Interviewer: Which surface of the flagellar brake protein YcgR does this minibinder cover? These are the starting sequences.

Target: MGADVEQDDTEQYLKQGTLAVLGVLRELLQNQTPMRVSHPRGQFITRLLHVDKTNMVIDFGSNDYDNQLAQEANELHIVADTRGARIELILTSLQMSEYEGLPAFTAALPGQLKMIQRREFFRVDAPLNPIFFCYVPWPDGTGEGRLRLQDLSIGGIGMLSEGTVPDALSCGDTIKKLRLEMGEYGRFVVDAQLISIGKHSVVGSKCETVVTPRLSLRFLSLNAAQERELQQVIFSLERLARDKAKRFQ

Binder: MSRRYTSYDRFLERFDPDDFREALETGDREALLEYKEQLEELLEEVDEEYEDGEISRAEHHKQLEFILEKLYWIQEALGLLFDNYYVYRYR

Backbone model:
Amino acid sequence: MGADVEQDDTEQYLKQGTLAVLGVLRELLQNQTPMRVSHPRGQFITRLLHVDKTNMVIDFGSNDYDNQLAQEANELHIVADTRGARIELILTSLQMSEYEGLPAFTAALPGQLKMIQRREFFRVDAPLNPIFFCYVPWPDGTGEGRLRLQDLSIGGIGMLSEGTVPDALSCGDTIKKLRLEMGEYGRFVVDAQLISIGKHSVVGSKCETVVTPRLSLRFLSLNAAQERELQQVIFSLERLARDKAKRFQ
Amino acid sequence: MSRRYTSYDRFLERFDPDDFREALETGDREALLEYKEQLEELLEEVDEEYEDGEISRAEHHKQLEFILEKLYWIQEALGLLFDNYYVYRYR
Repeated sequence: MGADVEQDDTEQYLKQGTLAVLGVLRELLQNQTPMRVSHPRGQFITRLLHVDKTNMVIDFGSNDYDNQLAQEANELHIVADTRGARIELILTSLQMSEYEGLPAFTAALPGQLKMIQRREFFRVDAPLNPIFFCYVPWPDGTGEGRLRLQDLSIGGIGMLSEGTVPDALSCGDTIKKLRLEMGEYGRFVVDAQLISIGKHSVVGSKCETVVTPRLSLRFLSLNAAQERELQQVIFSLERLARDKAKRFQ
Repeated sequence: MSRRYTSYDRFLERFDPDDFREALETGDREALLEYKEQLEELLEEVDEEYEDGEISRAEHHKQLEFILEKLYWIQEALGLLFDNYYVYRYR
């Protein structure tokens, strides 16, 4: 598990060279990703205004004192978080300049940056209608449980139990032939590992709190076809959730 | 509107700082995603209002500071939630 993920992350942690750095920074610019600029005497949050092979341009903060402290700093750390990665870079100075006739900071394009890629995929909630179910052959041989799928990612699932779970169940246990039934999105049979046993609270019909067990599982192996199908399901569910959220604006 | 009731003003009327802080502290993914979408839409709106001359540069920068700060914390919090598949923070 760690070998394949560690190798990929290590190769992507350090992006070196003008084109590699520019590619990352252009994404931050296009998405207007907020960046925290930190130095020994302060910090401020800003965004890129422009980037090319030679320079990057960063908007001013909202007050003159913070801007003056940033200009005086000899080392500035920039951190930004995207959905897929944390970006970290170091600048040796910021120069006061102008961009499109307005004050801004200019810095030389850094020769490298860290791009700490997240190995985990985004979790999506399972829809409330229709309800998806997971069928769990218990590792102690006591039978099969039917649990409600709560959320899903390419790496695993969260499930809610509506009954008891076996007392012998513990984190690290392997669930063989876990069956996910997701209606028109299909069925998946996969081996998984129990990561956690937790609690989920639900408000009952008399406004009381009902606590149910929540199981979190990591998929142990997916073949390429399963990964593609699961990614399509996740994409579809994310789009559905986004469409519902926009209706309530 | 010739002025004064901006998109930013409209957002602030509905914004509850305590709800926002609680969402960050508890890692409430649904709430954080909802705030993120609202703030991203607001960011576009305030940029348009500035480009159209409806707000001053000083007003724009103060609104940006608020919006970008909230978005930064949301994106940092969402990043930590994605990492938690392996760290077992939810107990």

Designer: The binder's fourth helix lies across strands and loops around target P34, I45 and R47, and reaches the target loop from R118 to R123. Its third helix adds contacts alongside. All structures and binding effects here are computed, not measured.

Interviewer: What does Y50L do to the strength of the complex?

Designer: Nothing notable is predicted, so the starting design remains our template. Y50, in the third helix, rests against target L102. Leucine finds no steady partner and the pose shifts, suggesting that this contact is dispensable.

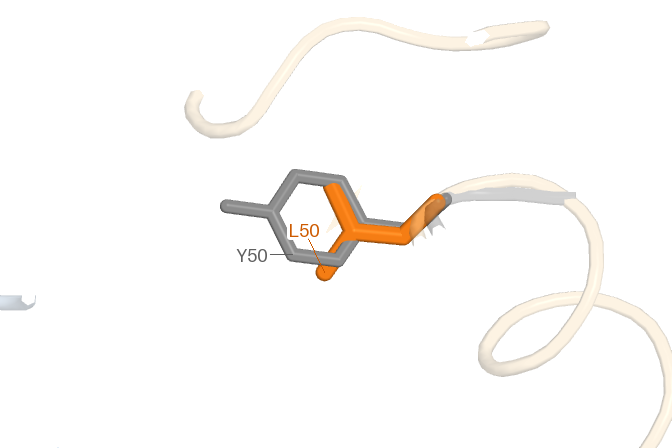
Y50L with the old binder laid onto the new pose, old side chain gray and new orange; target residues, otherwise blue, are too distant to draw. Here and below, any dashes link polar atoms that lie close in one sampled model; the text counts only contacts that most of the models share.

Interviewer: Say whether Q75Y hurts or helps binding.

Designer: It hurts predicted binding badly. Q75, in the fourth helix, lies against target P34, and the mutant cannot be placed reliably. The ring may be hard to accommodate in this template.

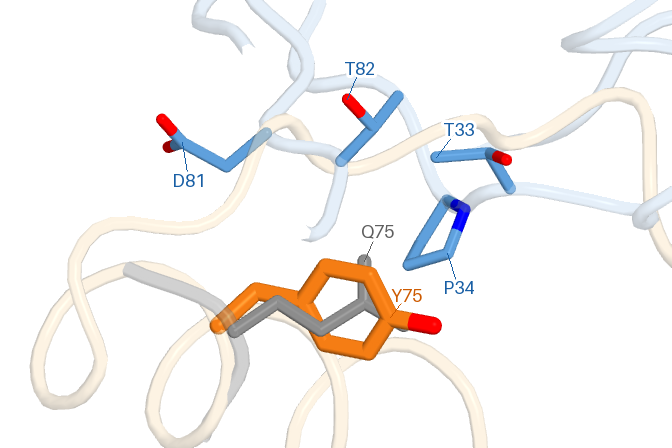
Q75Y laid onto the earlier pose, with target T33, P34, D81 and T82.

Interviewer: Before I put D47G on the order sheet, does it hurt binding?

Designer: Yes, predicted binding suffers. Binder D47 forms a salt bridge with target R47, and the mutant's placement is uncertain. Glycine removes the charge and may also loosen the third helix.

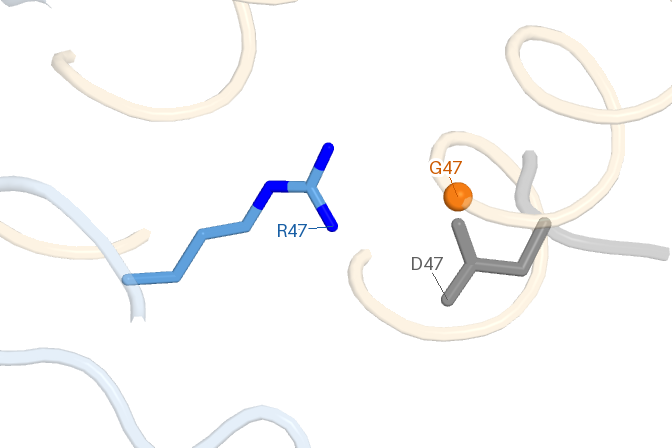
D47G with target R47.

Interviewer: How does Y86R affect the strength of the complex?

Designer: Very little, as modelled. Y86, late in the fourth helix, touches target E120. Arginine could in principle pair with that glutamate, but the pose shifts and it makes no lasting contact.

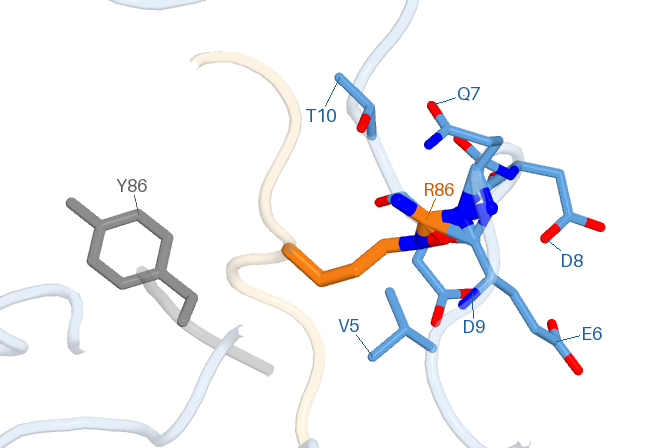
Y86R with the old binder laid onto the new pose, showing target V5 through T10.

Interviewer: Does Y50I hurt or help?

Designer: Neither, by prediction. Like leucine, isoleucine loses the contact with target L102 as the pose shifts, again suggesting that the ring contributes little.

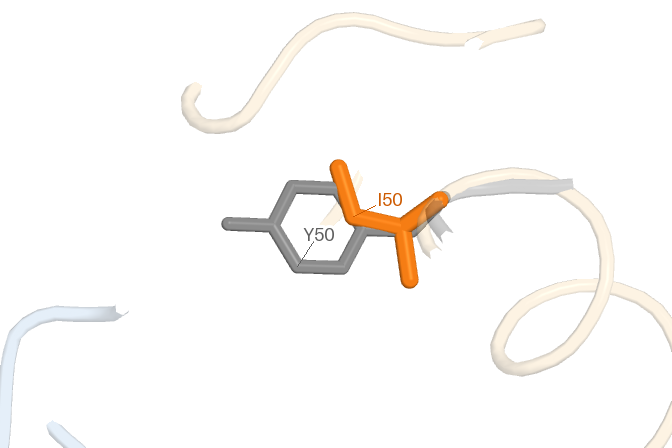
Y50I with the old binder laid onto the new pose and no target residue near enough to draw.

Interviewer: If I order Y85W, should I expect binding to suffer?

Designer: No, it is predicted to be essentially neutral. Y85, in the fourth helix, hydrogen-bonds to target R123 and S153. Tryptophan holds no steady contact in the shifted pose, so those bonds appear expendable.

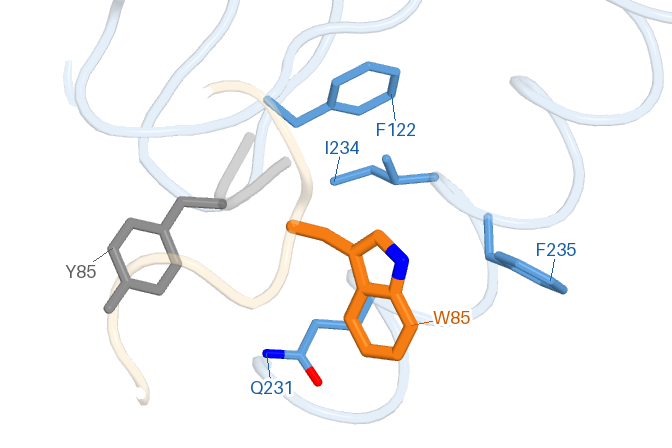
Y85W with the old binder laid onto the new pose, showing target F122, Q231, I234 and F235.

Interviewer: What does Y88R do to the complex?

Designer: It is predicted to weaken it. Y88, in the binder's tail loop, sits against target I195, and the mutant has no dependable pose. A charged side chain probably suits that hydrophobic partner less well.

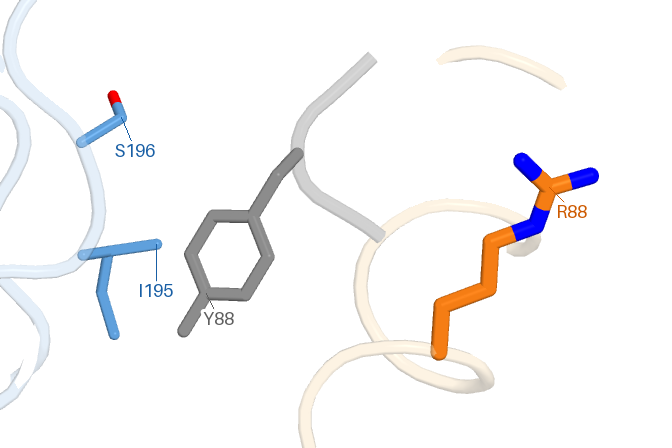
Y88R laid onto the earlier pose, with target I195 and S196.

Interviewer: Tell me whether Y72F hurts or helps.

Designer: It helps predicted binding, and this mutant becomes the template. Y72, in the fourth helix, lies against target P34, R36 and I45 and hydrogen-bonds to R36. Phenylalanine gives up that bond but keeps those neighbours and adds target M35 and V79 as the pose shifts. Losing the hydroxyl plausibly lets the ring settle into this largely nonpolar patch.

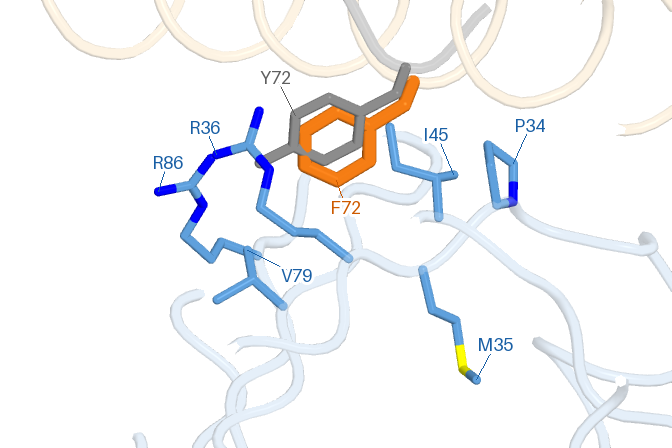
Y72F with target P34, M35, R36, I45, V79 and R86.

Interviewer: Before R57D goes on the order sheet, does it hurt binding?

Designer: Yes, predicted binding suffers severely. R57, in the fourth helix, leans on target L102 and P103 and hydrogen-bonds to the P103 backbone. The mutant has no reliable placement, perhaps because aspartate is short and cannot donate that bond.

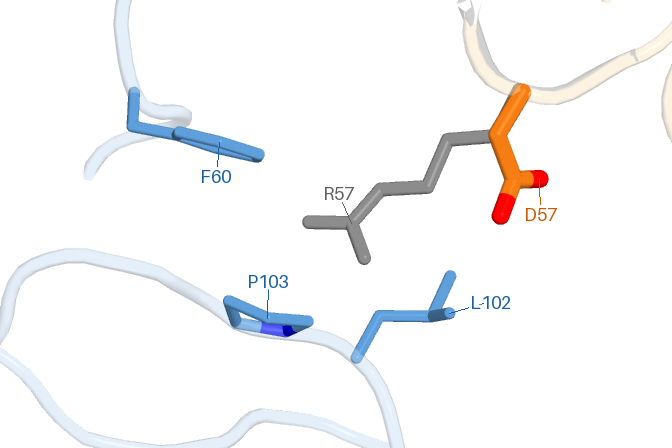
R57D laid onto the earlier pose, with target F60, L102 and P103.

Interviewer: What does Y85S do to the strength of the complex?

Designer: It strengthens the modelled complex and joins Y72F in the template. Y85 has no steady partner by now, whereas serine meets target F122. The pose shifts, bringing binder R29 against target F235 and E238, and binder E30 against F235, though binder E76 loses a salt bridge to target R86. The smaller side chain may permit this reseating.

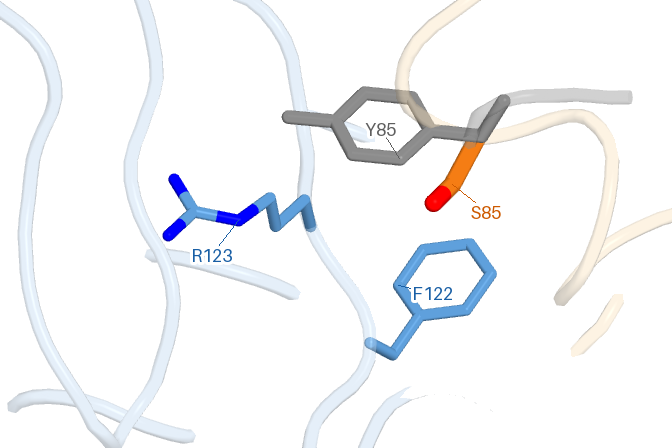
Y85S with the old binder laid onto the new pose, showing target F122 and R123.

Interviewer: Say whether H61S hurts or helps.

Designer: It hurts greatly in the prediction. H61, in the fourth helix, only grazes target F60, G61 and S62, yet the mutant cannot be positioned with confidence. Such light contacts do not explain so large a loss.

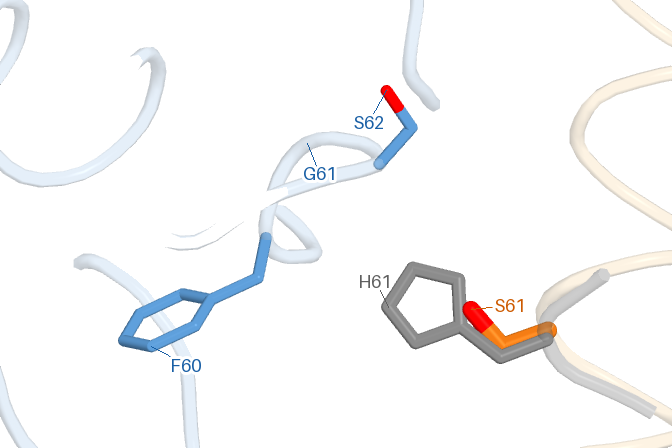
H61S laid onto the earlier pose, with target F60, G61 and S62.

Interviewer: Would ordering R57Y cost me binding?

Designer: Yes, the predicted loss is large. Arginine lies along target L102 and P103, while tyrosine leaves the pose uncertain. Taken with aspartate, this suggests that the site favors arginine's flexible reach or positive charge.

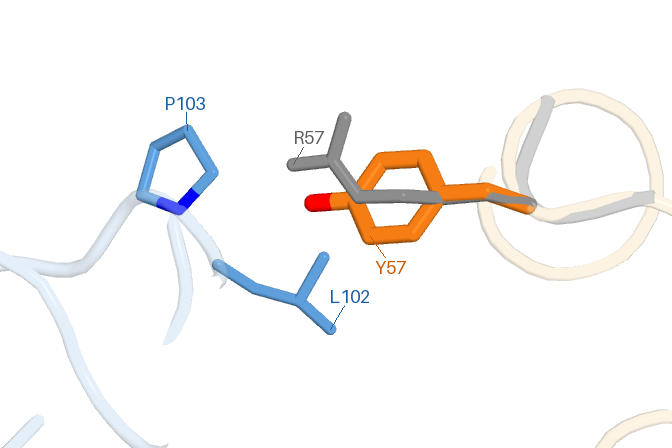
R57Y laid onto the earlier pose, with target L102 and P103.

Interviewer: How does Q75F affect the complex?

Designer: It weakens the modelled complex sharply. Glutamine contacts target P34 and D81 and hydrogen-bonds to the D81 backbone. Phenylalanine merely brushes target Q231 in a shifted pose, where binder R29 and E30 lose target F235, and binder F72 loses target M35. That wider disruption may be the cost.

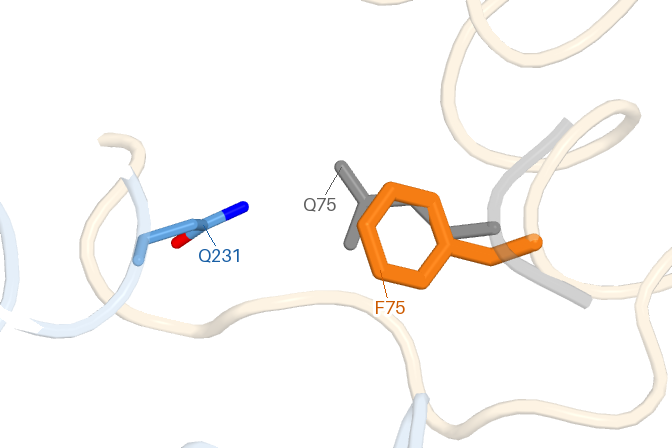
Q75F with the old binder laid onto the new pose, showing target Q231.

Interviewer: Does S85E help or hurt?

Designer: It hurts predicted binding. Serine's contact with target F122 goes, and glutamate finds no stable replacement, although the shifted pose restores the bridge between binder E76 and target R86. A small, uncharged residue seems to fit better.

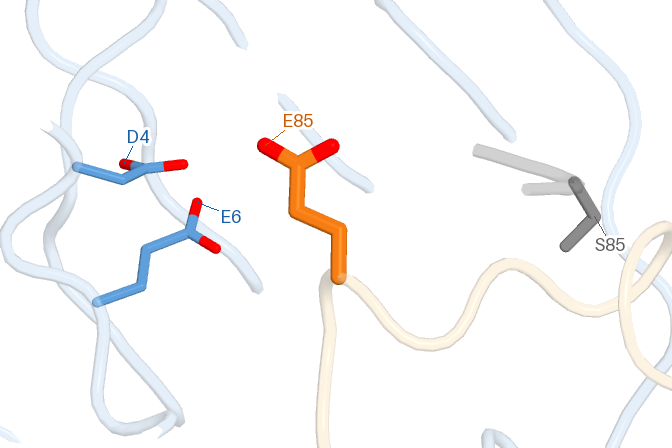
S85E with the old binder laid onto the new pose, showing target D4 and E6.

Interviewer: Before I order F82Y, does it hurt binding?

Designer: No, it is predicted to help, and the template takes this change too. The ring, in the fourth helix, still meets target R118, R119, F121 and F122, and tyrosine adds hydrogen bonds to the backbone of target R119 and E120. Its hydroxyl probably satisfies polar groups that the loop leaves exposed. Binder R57 and S85 also gain bonds to the target backbone, at P103 and R123 respectively.

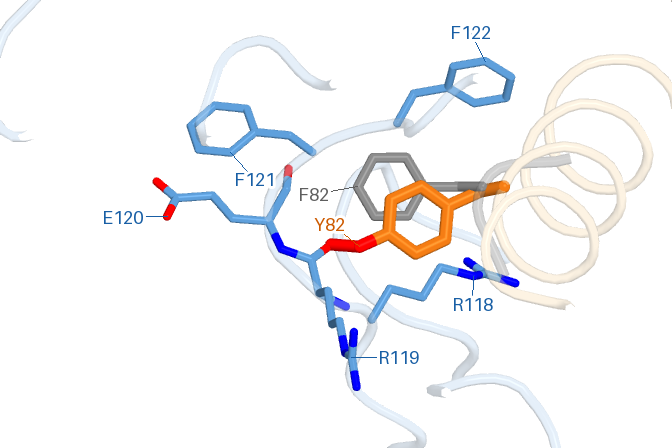
F82Y with target R118, R119, E120, F121 and F122.

Interviewer: What does Q75Y do to the complex on this template?

Designer: Nothing notable is predicted, so glutamine stays. Tyrosine loses the backbone bond to target D81 but still touches it and target P34, and adds target T33. The same change is very damaging in the starting design, so tolerance for a ring apparently depends on the rest of the binder.

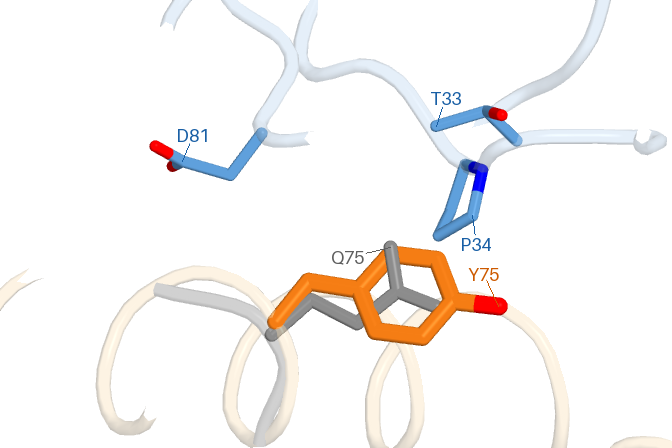
Q75Y with target T33, P34 and D81.

Interviewer: Say whether R91F hurts or helps.

Designer: Neither, as computed, so the template keeps arginine. Neither side chain steadily engages the target from the binder's tail, and binder Q75 loses its contact with target P34 at no evident cost.

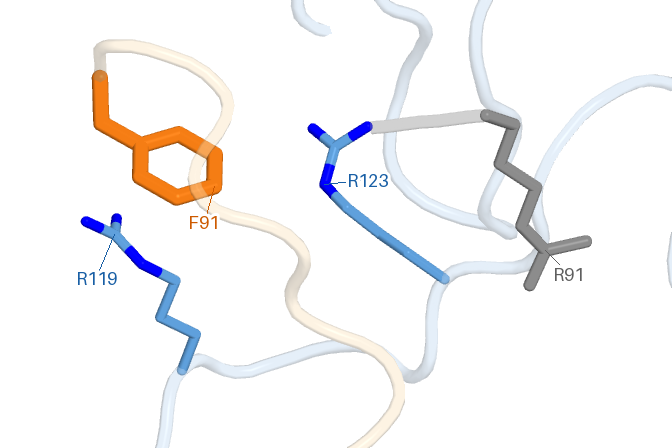
R91F with the old binder laid onto the new pose, showing target R119 and R123.

Interviewer: Which design comes out best overall?

Designer: Y72F/F82Y/Y85S, which is predicted to bind far better than the start. Its sequence is: MSRRYTSYDRFLERFDPDDFREALETGDREALLEYKEQLEELLEEVDEEYEDGEISRAEHHKQLEFILEKLFWIQEALGLLYDNSYVYRYR

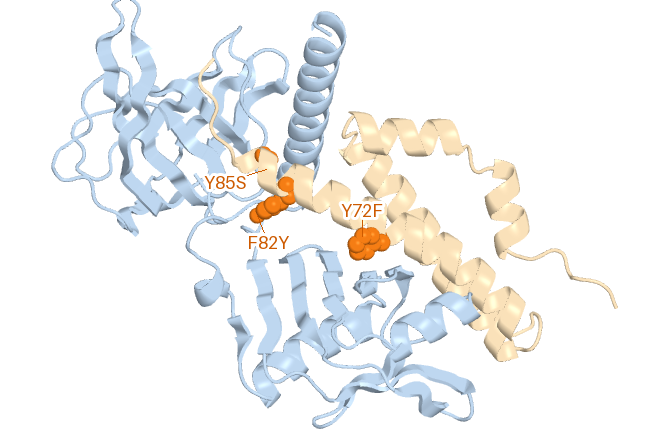
The whole final complex, target pale blue and binder pale orange, with Y72F/F82Y/Y85S as orange spheres.

Interviewer: So what does this target want from a binder?

Designer: The predictions favor rings matched to their surroundings: phenylalanine at binder position 72 for the patch around target P34, M35 and I45, and tyrosine at 82, where the target loop offers backbone hydrogen bonds. They favor a small serine at 85, and keeping binder D47 opposite target R47, binder R57 beside target L102 and P103, and binder H61 near target D59 and S62. Glutamine is the safest choice tried at binder position 75.

Binder positions 50, 86 and 91 tolerate the changes tried without gaining from them. The predictions argue against glycine at 47, aspartate or tyrosine at 57, serine at 61, glutamate at 85 and arginine at 88, and against assuming that a ring at 75 will behave alike in different templates.